Client: How can an antibody grip a mostly helical surface that mixes positive and negative charges with exposed hydrophobic side chains? My target is a CCA-adding enzyme C-terminal domain-containing protein from Chloroflexota.

Target sequence: MKRLNPPAKLTRVVKDTARLKLHLPLLNNPSLKPSEIYYFLQEYAPLAIKANIIAEDEPMIRQHLELFFSKLRYVKPCLNGEELQRLGIPAGTKLGEILEILHKARLDGEVTTKDDEEKLAQRLKP

Starting Fv: VH: EVQLVQSGAEVKKPGESLRISCKGSGYEFGYKSISWVRQMPGKGLEWMGRIFPIFNLINYSPSFQGHVTLSADKSISTAYLQWSSLKASDTAIYYCARILGFQVGTPDSWGQGTLVTVSS VL: DIQMTQSPSSLSASVGDRVTITCRASQSVLGYLNWYQQKPGKAPKLLIYADDKLESGVPSRFSGRLSGTDFTLTISSLQPEDFATYYCQQDENFTATFGQGTKVEIK

Computed backbone of the complex, before any changes:
Amino acid sequence: MKRLNPPAKLTRVVKDTARLKLHLPLLNNPSLKPSEIYYFLQEYAPLAIKANIIAEDEPMIRQHLELFFSKLRYVKPCLNGEELQRLGIPAGTKLGEILEILHKARLDGEVTTKDDEEKLAQRLKP
Amino acid sequence: EVQLVQSGAEVKKPGESLRISCKGSGYEFGYKSISWVRQMPGKGLEWMGRIFPIFNLINYSPSFQGHVTLSADKSISTAYLQWSSLKASDTAIYYCARILGFQVGTPDSWGQGTLVTVSS
Amino acid sequence: DIQMTQSPSSLSASVGDRVTITCRASQSVLGYLNWYQQKPGKAPKLLIYADDKLESGVPSRFSGRLSGTDFTLTISSLQPEDFATYYCQQDENFTATFGQGTKVEIK
Repeated sequence: MKRLNPPAKLTRVVKDTARLKLHLPLLNNPSLKPSEIYYFLQEYAPLAIKANIIAEDEPMIRQHLELFFSKLRYVKPCLNGEELQRLGIPAGTKLGEILEILHKARLDGEVTTKDDEEKLAQRLKP
Repeated sequence: EVQLVQSGAEVKKPGESLRISCKGSGYEFGYKSISWVRQMPGKGLEWMGRIFPIFNLINYSPSFQGHVTLSADKSISTAYLQWSSLKASDTAIYYCARILGFQVGTPDSWGQGTLVTVSS
Repeated sequence: DIQMTQSPSSLSASVGDRVTITCRASQSVLGYLNWYQQKPGKAPKLLIYADDKLESGVPSRFSGRLSGTDFTLTISSLQPEDFATYYCQQDENFTATFGQGTKVEIK
């Protein structure tokens, strides 16, 4: 006999909201980099993050959640895998490593232009 | 492409120490967790614990708390599983696995396994 | 503290059969459930994560379903390469637990 179940997307938002709540103390650290905040929060549904922003009383945790929700989740490298291959970086593990390094660097403000990303990628070439 | 390459097979005696390794490549190592999973001969999978290097977060299964130690060296993209005193019952294959998300339990990439044989 | 009871422990099936494996949590549905395939001498391979999401590169004949505390892996039409052992796994409260496994054998 079938029961009415919420849509799979809604069920995931409810689980993510509760699961994120359990881990919020890890965000109560003023020394966290934007990249660390990003990698903590990227797995959670945006609505679950929004729910925790609304419910959270701790200013540092709320600030980190808000930074991710309003800004960090939209940050991406300018270079993609095809552009890196044209720079001479072979497909495979090295390509993936460089993409994540570029993303981290952009999240943390260490690079701000496509030119900066290209220079960093060239320094990381084998 | 994510790769997890584990150290080679080990043959040890009870009471000896051992550290096995898991080197990750293809991603920013410290920004994902590594879990360790034991499989005894002919048995199922057992979650041992996980380490999340950038948060210095380590969680152990109650069954392994105090028996093993997890650590990581971000500078060489390597996670470690260590025993201070091996038992014969530690004979097993040990897998490392990268966690898909922050949670402790969604491995999306696995190492090839390290066979540890503990016998007198 | 969460126990995962996986059933059946083994089954025999023919190519083309519909196969269903069930994993029941002893409590709480807050944790996500994952499904893994393991062949002899190989590392496990992730099939399904977050209760019902298909991992990239996994054939669409595999599906996951949650109903209450029952999690189900279904193989809609069994293929020769699907003869393996299947494990469920749930996490909650910073720990994870595997089910005991289901061996799927050719008949």

Consultant: Charges need partners and hydrophobic patches need cover. All structures and outcomes here are computed estimates, and none is measured. Numbering is sequential along each chain; binder residues carry VH or VL, and unlabelled ones are the target's.

Client: Which direction does binding move with VH p.Phe55Leu, VH p.Gly101Lys and VL p.Asp51Gly?

Consultant: Sharply downward, in the prediction. No reliable pose emerges. Originally, VH Phe55 covers Leu32 and Phe40, VH Gly101 grazes Glu43, and VL Asp51 forms a salt bridge with Lys15. This step cannot separate their effects.

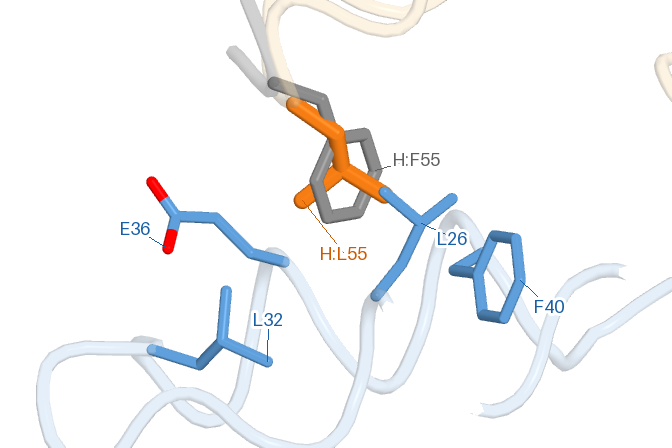
VH p.Phe55Leu near Leu32 and Phe40, with the old side chain gray, the new one orange and target residues blue. In every panel, a dashed line is a polar contact in that particular model; the text goes by what most predictions agree on, which may be fewer bonds.

Client: Would VH p.Gln103Asn hurt the grip?

Consultant: No, it is predicted to improve it. VH Gln103 hydrogen-bonds and packs with Arg19. Asparagine keeps a bond there, adds Asp16, makes backbone bonds with Arg19 and Glu43, and touches Tyr44. The shorter amide apparently fits this polar cluster better. This becomes the parent sequence.

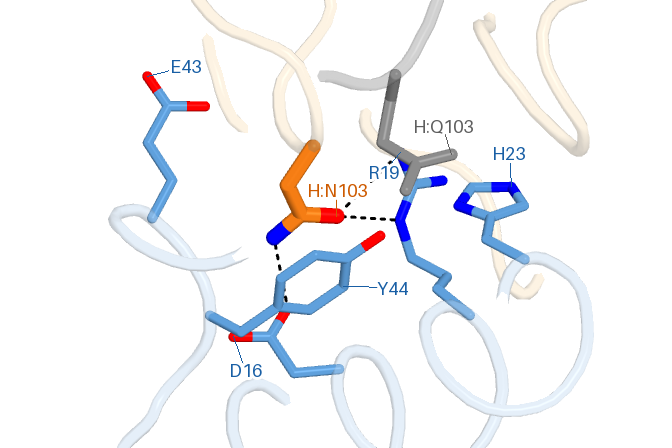
VH p.Gln103Asn among Asp16, Arg19, Glu43 and Tyr44.

Client: Does VL p.Asp51Gly alone weaken or strengthen the grip?

Consultant: It greatly weakens predicted binding, leaving no dependable pose. Glycine has no carboxylate for Lys15, so that salt bridge seems to be an anchor, though added loop flexibility may also matter.

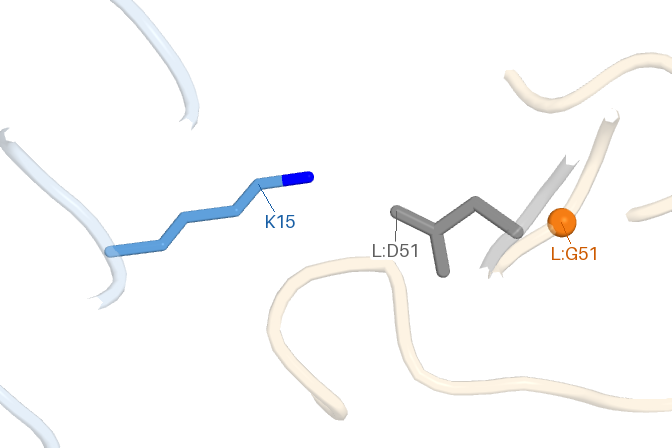
VL p.Asp51Gly beside Lys15.

Client: Can VL p.Gly31Ser with VL p.Asn93Val be regarded as beneficial?

Consultant: Yes, the pair is predicted to help. VL Ser31 preserves glycine's backbone bond to Lys15. VL Asn93 only skims Leu22 and His23, whereas valine rests against Arg19 and Leu22. Hydrophobic cover plausibly helps, but neither substitution is isolated. Both join the parent sequence.

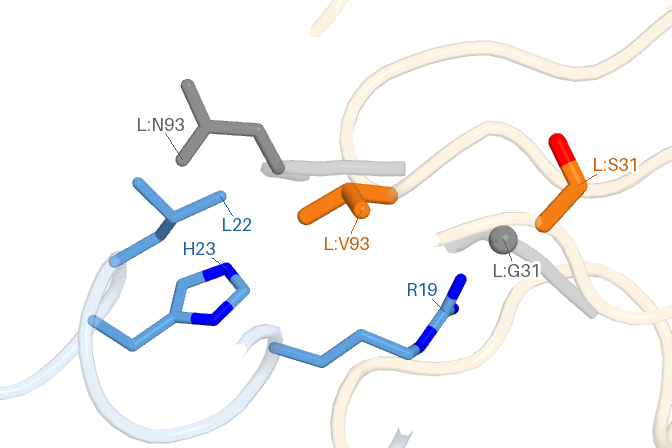
VL p.Asn93Val and VL p.Gly31Ser, with Arg19, Leu22 and His23.

Client: Which way does binding go with VH p.Tyr31Phe, VH p.Phe102Met and VL p.Leu30Glu?

Consultant: Downward, as modelled. VH Phe31 retains tyrosine's packing. VH Met102 keeps His23 and Phe40 and gains a backbone bond to Glu43, but gives up Leu26 and Tyr44. VL Glu30 extends packing from Ala18 to Arg19 and Leu22. VH Glu28 loses its salt bridge with Lys104. No single cause stands out.

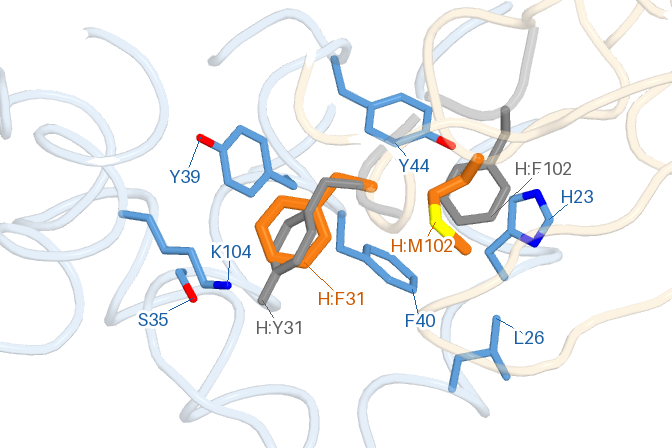
VH p.Phe102Met and VH p.Tyr31Phe, with His23, Tyr39, Phe40 and Lys104.

Client: Would VL p.Leu30Asp hurt binding?

Consultant: Yes, severely, by prediction. VL Leu30 lies against Ala18, its backbone bonded to Arg19. Aspartate instead meets Lys9 and Thr11 in a shifted pose, and VH Phe102 leaves His23 and Leu26. A short, charged side chain may cover Ala18 poorly.

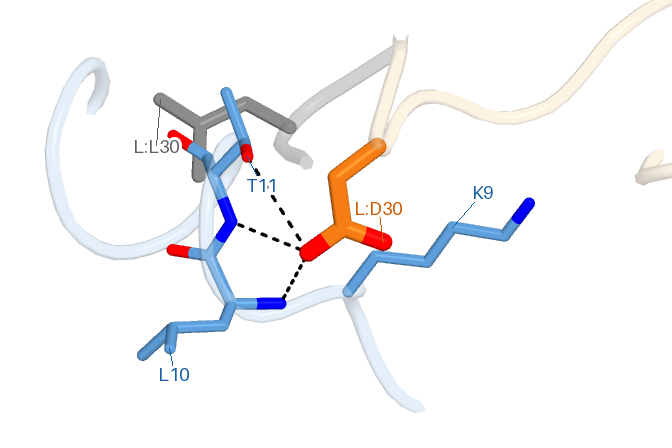
VL p.Leu30Asp near Lys9 and Thr11, with the parent overlaid on the variant's pose.

Client: Do VH p.Tyr27Met and VL p.Leu30Ile weaken or strengthen the grip?

Consultant: Neither; predicted binding is essentially unchanged. VH position 27 only brushes Glu97 and Glu100 either way, and VL Ile30 reproduces leucine's contacts, as suits a similar hydrophobic residue. The parent sequence stays.

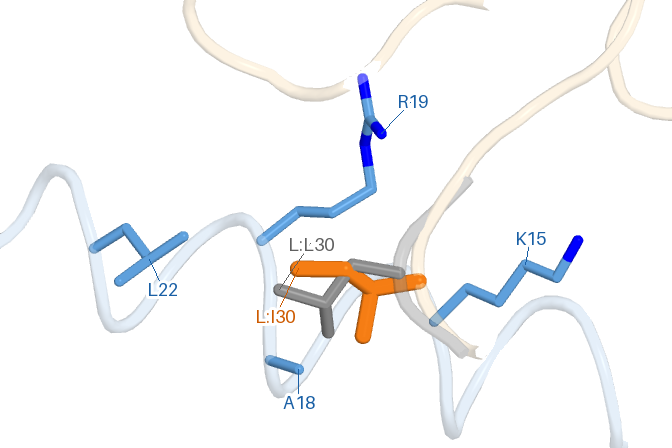
VL p.Leu30Ile beside Ala18 and Arg19.

Client: Are VH p.Leu57Met, VH p.Gly101Pro and VH p.Phe102Glu beneficial?

Consultant: No, they are computed to be highly detrimental. The pose shifts. VH Met57 newly reaches Leu26, but VH Pro101 loses glycine's faint touch on Glu43, and VH Glu102 abandons His23 and Leu26 while keeping Phe40. Charge on this hydrophobic patch, or proline constraining the loop, could be responsible.

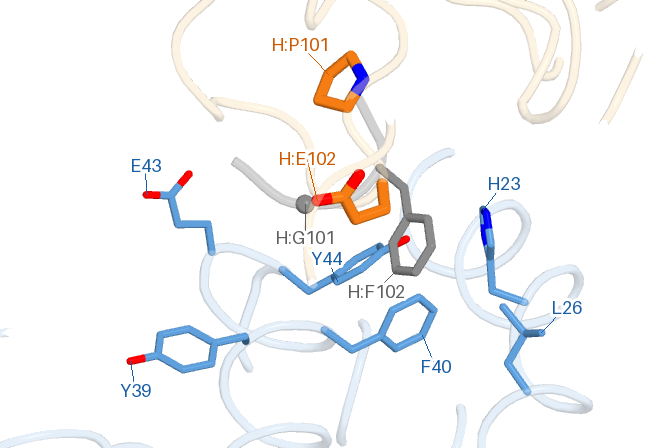
VH p.Phe102Glu and VH p.Gly101Pro, with His23, Leu26, Phe40 and Glu43.

Client: Where does binding move with VH p.Tyr27Trp, VH p.Phe55Glu and VL p.Val29Ala?

Consultant: The prediction moves down. VH position 27 and VL position 29 remain marginal contacts. VH Glu55 still meets Phe40, but replacing ring-to-ring packing with a carboxylate near Glu36 is a plausible cost.

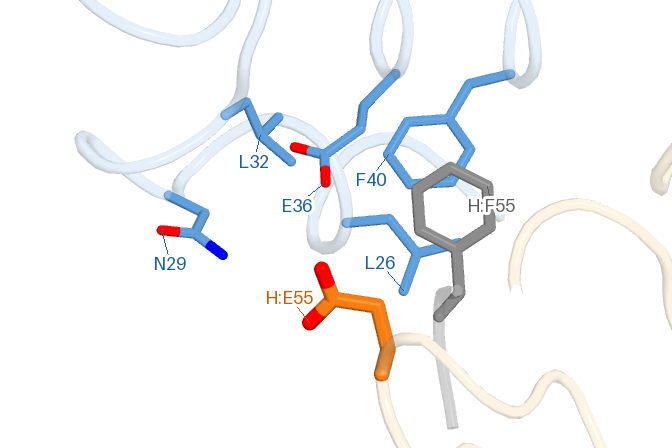
VH p.Phe55Glu near Leu32, Glu36 and Phe40.

Client: Would VH p.Phe55Ile, VL p.Leu30Glu and VL p.Ser31Glu hurt the grip?

Consultant: Yes, the expected loss is large. These positions contact Phe40, Ala18 and Lys15, respectively, in the parent sequence. The variant has no credible pose, so its contacts cannot explain why.

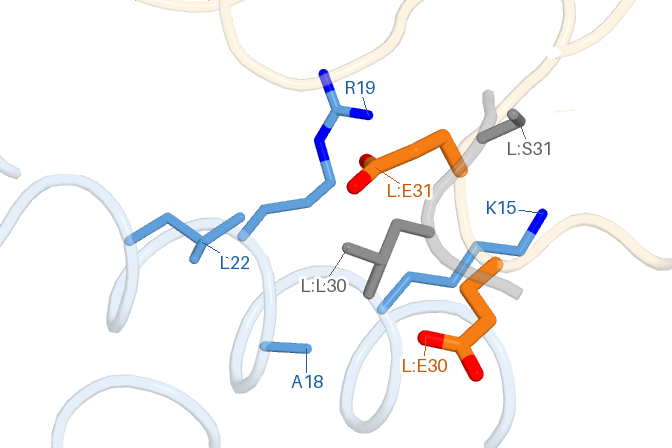
VL p.Leu30Glu and VL p.Ser31Glu near Lys15, Ala18 and Arg19, overlaid on the parent's pose.

Client: Do VH p.Phe55Met and VL p.Ser31Trp strengthen or weaken binding?

Consultant: They weaken it in the model. VH Met55 keeps Phe40 and adds Leu32, while VL Trp31 offers only serine's backbone bond to Lys15. VH Phe102 loses Tyr44, but that also happens in the neutral step, so the contacts leave this unexplained.

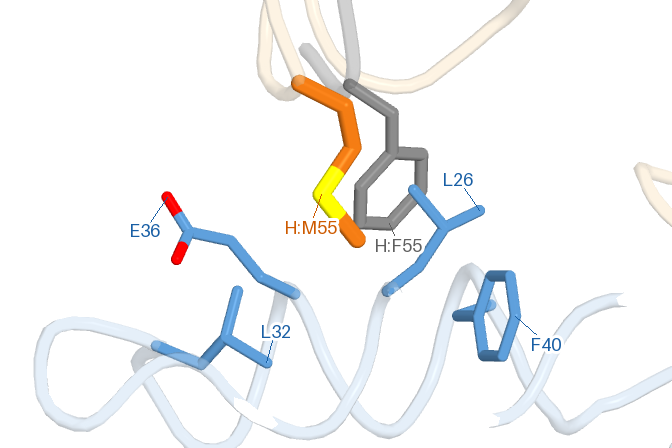
VH p.Phe55Met beside Leu32 and Phe40.

Client: Is VL p.Leu30Glu beneficial by itself?

Consultant: No, it is predicted to be very harmful. Leucine's contacts with Ala18 and Arg19 give way to a bond with Lys9's backbone. The pose shifts, and VH Glu28 separates from Glu100 and Lys104. In this parent sequence, either acid at VL position 30 seems to unsettle the docking.

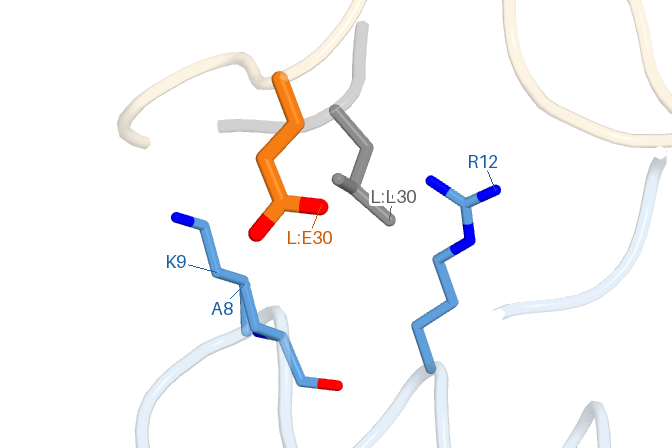
VL p.Leu30Glu near Ala8, Lys9 and Arg12, with the parent overlaid on the variant's pose.

Client: Which direction does binding take with VH p.Glu28Gln, VH p.Tyr31Trp and VH p.Phe102Pro?

Consultant: Downward, computationally. VH Gln28 loses Lys104, VH Trp31 merely matches tyrosine's contacts, and VH Pro102 holds Phe40 but releases His23, Leu26 and Tyr44. VH Lys32 also loses its salt bridge with Glu100. Reduced cover and lost charge pairing may both contribute.

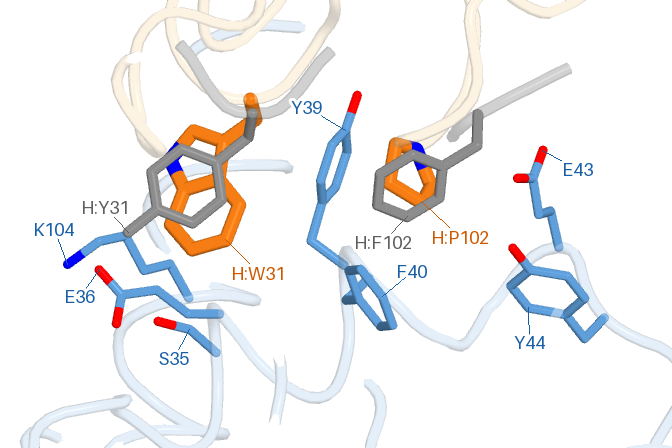
VH p.Tyr31Trp and VH p.Phe102Pro, with Tyr39, Phe40, Tyr44 and Lys104.

Client: Would VH p.Glu28Ile, VH p.Phe102Met and VL p.Leu30Glu hurt binding?

Consultant: No, predicted binding improves, and this becomes the parent sequence. VH Ile28 surrenders the Lys104 salt bridge but keeps packing on Glu100 and Lys104 and adds Ile101. VH Met102 again trades Leu26 and Tyr44 for a backbone bond to Glu43. VL Glu30 stays on Ala18 and reaches Leu22.

The last two substitutions also appear in the weaker variant with VH p.Tyr31Phe. Hydrophobic contact from VH Ile28, keeping VH Tyr31, or both may make the difference. VL Glu30 evidently depends on context.

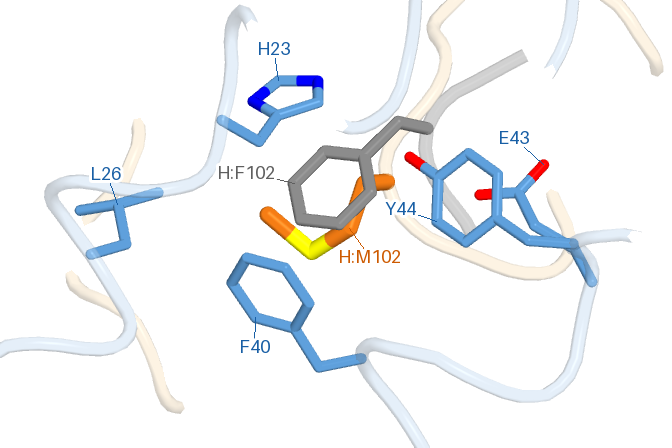
VH p.Phe102Met among His23, Leu26, Phe40, Glu43 and Tyr44.

Client: Do VH p.Lys32Pro, VL p.Ser31Tyr and VL p.Asp51Glu weaken or strengthen the grip?

Consultant: They markedly weaken the computed grip. VL Tyr31 and VL Glu51 preserve their bonds to Lys15. VH Pro32 forfeits lysine's salt bridge with Glu100, and nearby contacts with Thr93 and Glu97 change or disappear. Proline may distort that loop, though it is not tested alone.

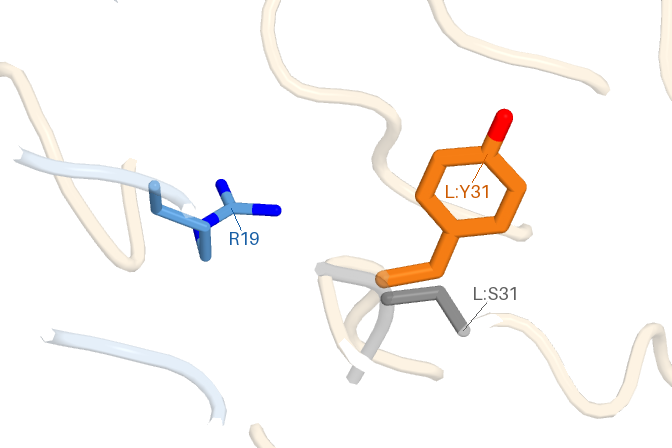
VL p.Ser31Tyr near Arg19.

Client: Can VH p.Tyr31Phe, VH p.Gly101Lys and VL p.Asp91Gly be considered beneficial?

Consultant: No, they are predicted to be strongly detrimental, and the pose shifts. VH Phe31 keeps Tyr39 and Lys104 and adds Ser35. VH Lys101, like glycine, only grazes Glu43. VL Gly91 keeps a backbone bond to Arg19 but loses the salt bridge, a likely contributor.

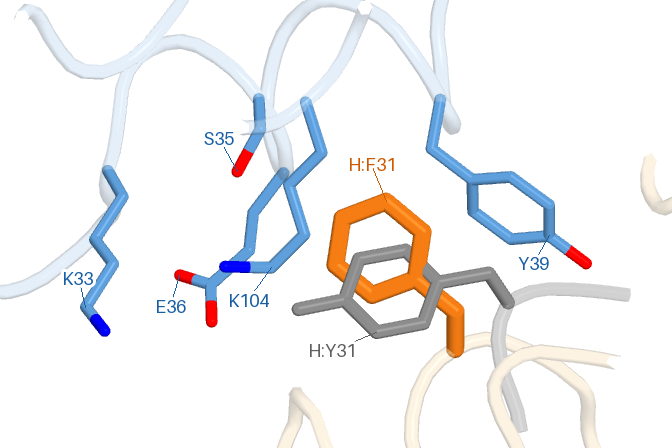
VH p.Tyr31Phe near Ser35, Tyr39 and Lys104.

Client: Which design is best overall, and what does this target want?

Consultant: The best carries VH p.Glu28Ile, VH p.Phe102Met, VH p.Gln103Asn, VL p.Leu30Glu, VL p.Gly31Ser and VL p.Asn93Val. Its predicted binding far exceeds the start's, with a confidently modelled interface.

Final Fv: VH: EVQLVQSGAEVKKPGESLRISCKGSGYIFGYKSISWVRQMPGKGLEWMGRIFPIFNLINYSPSFQGHVTLSADKSISTAYLQWSSLKASDTAIYYCARILGMNVGTPDSWGQGTLVTVSS VL: DIQMTQSPSSLSASVGDRVTITCRASQSVESYLNWYQQKPGKAPKLLIYADDKLESGVPSRFSGRLSGTDFTLTISSLQPEDFATYYCQQDEVFTATFGQGTKVEIK

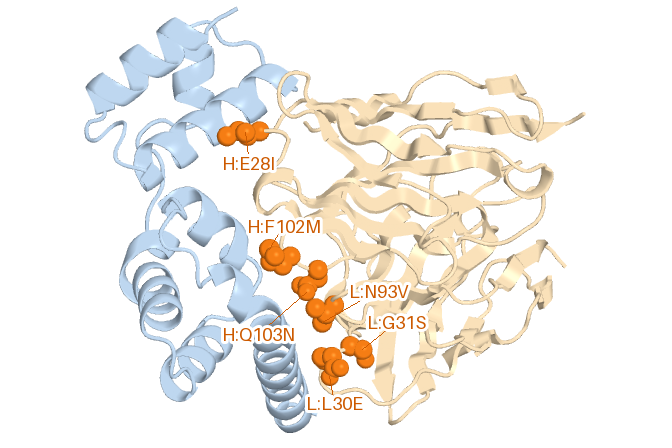
The whole final complex, with the target pale blue, the binder pale orange and side chains that differ from the start as orange spheres.

Consultant: The predictions favor aspartate at VL 51 for Lys15 and a short amide at VH 103 for Arg19 and Glu43; single substitutions support both. Evidence from combinations favors VL Asp91 against Arg19, VH Lys32 against Glu100, and a small residue at VL 31.

They also favor hydrophobic cover: VH Ile28 on Ile101, VH Tyr31 on Tyr39, VH Phe55 and methionine or phenylalanine at VH 102 on Phe40, and VL Val93 on Leu22. They disfavor removing the acids facing Lys15 and Arg19, introducing an acid alone at VL 30, and combinations that put proline in these VH loops or a carboxylate against Phe40.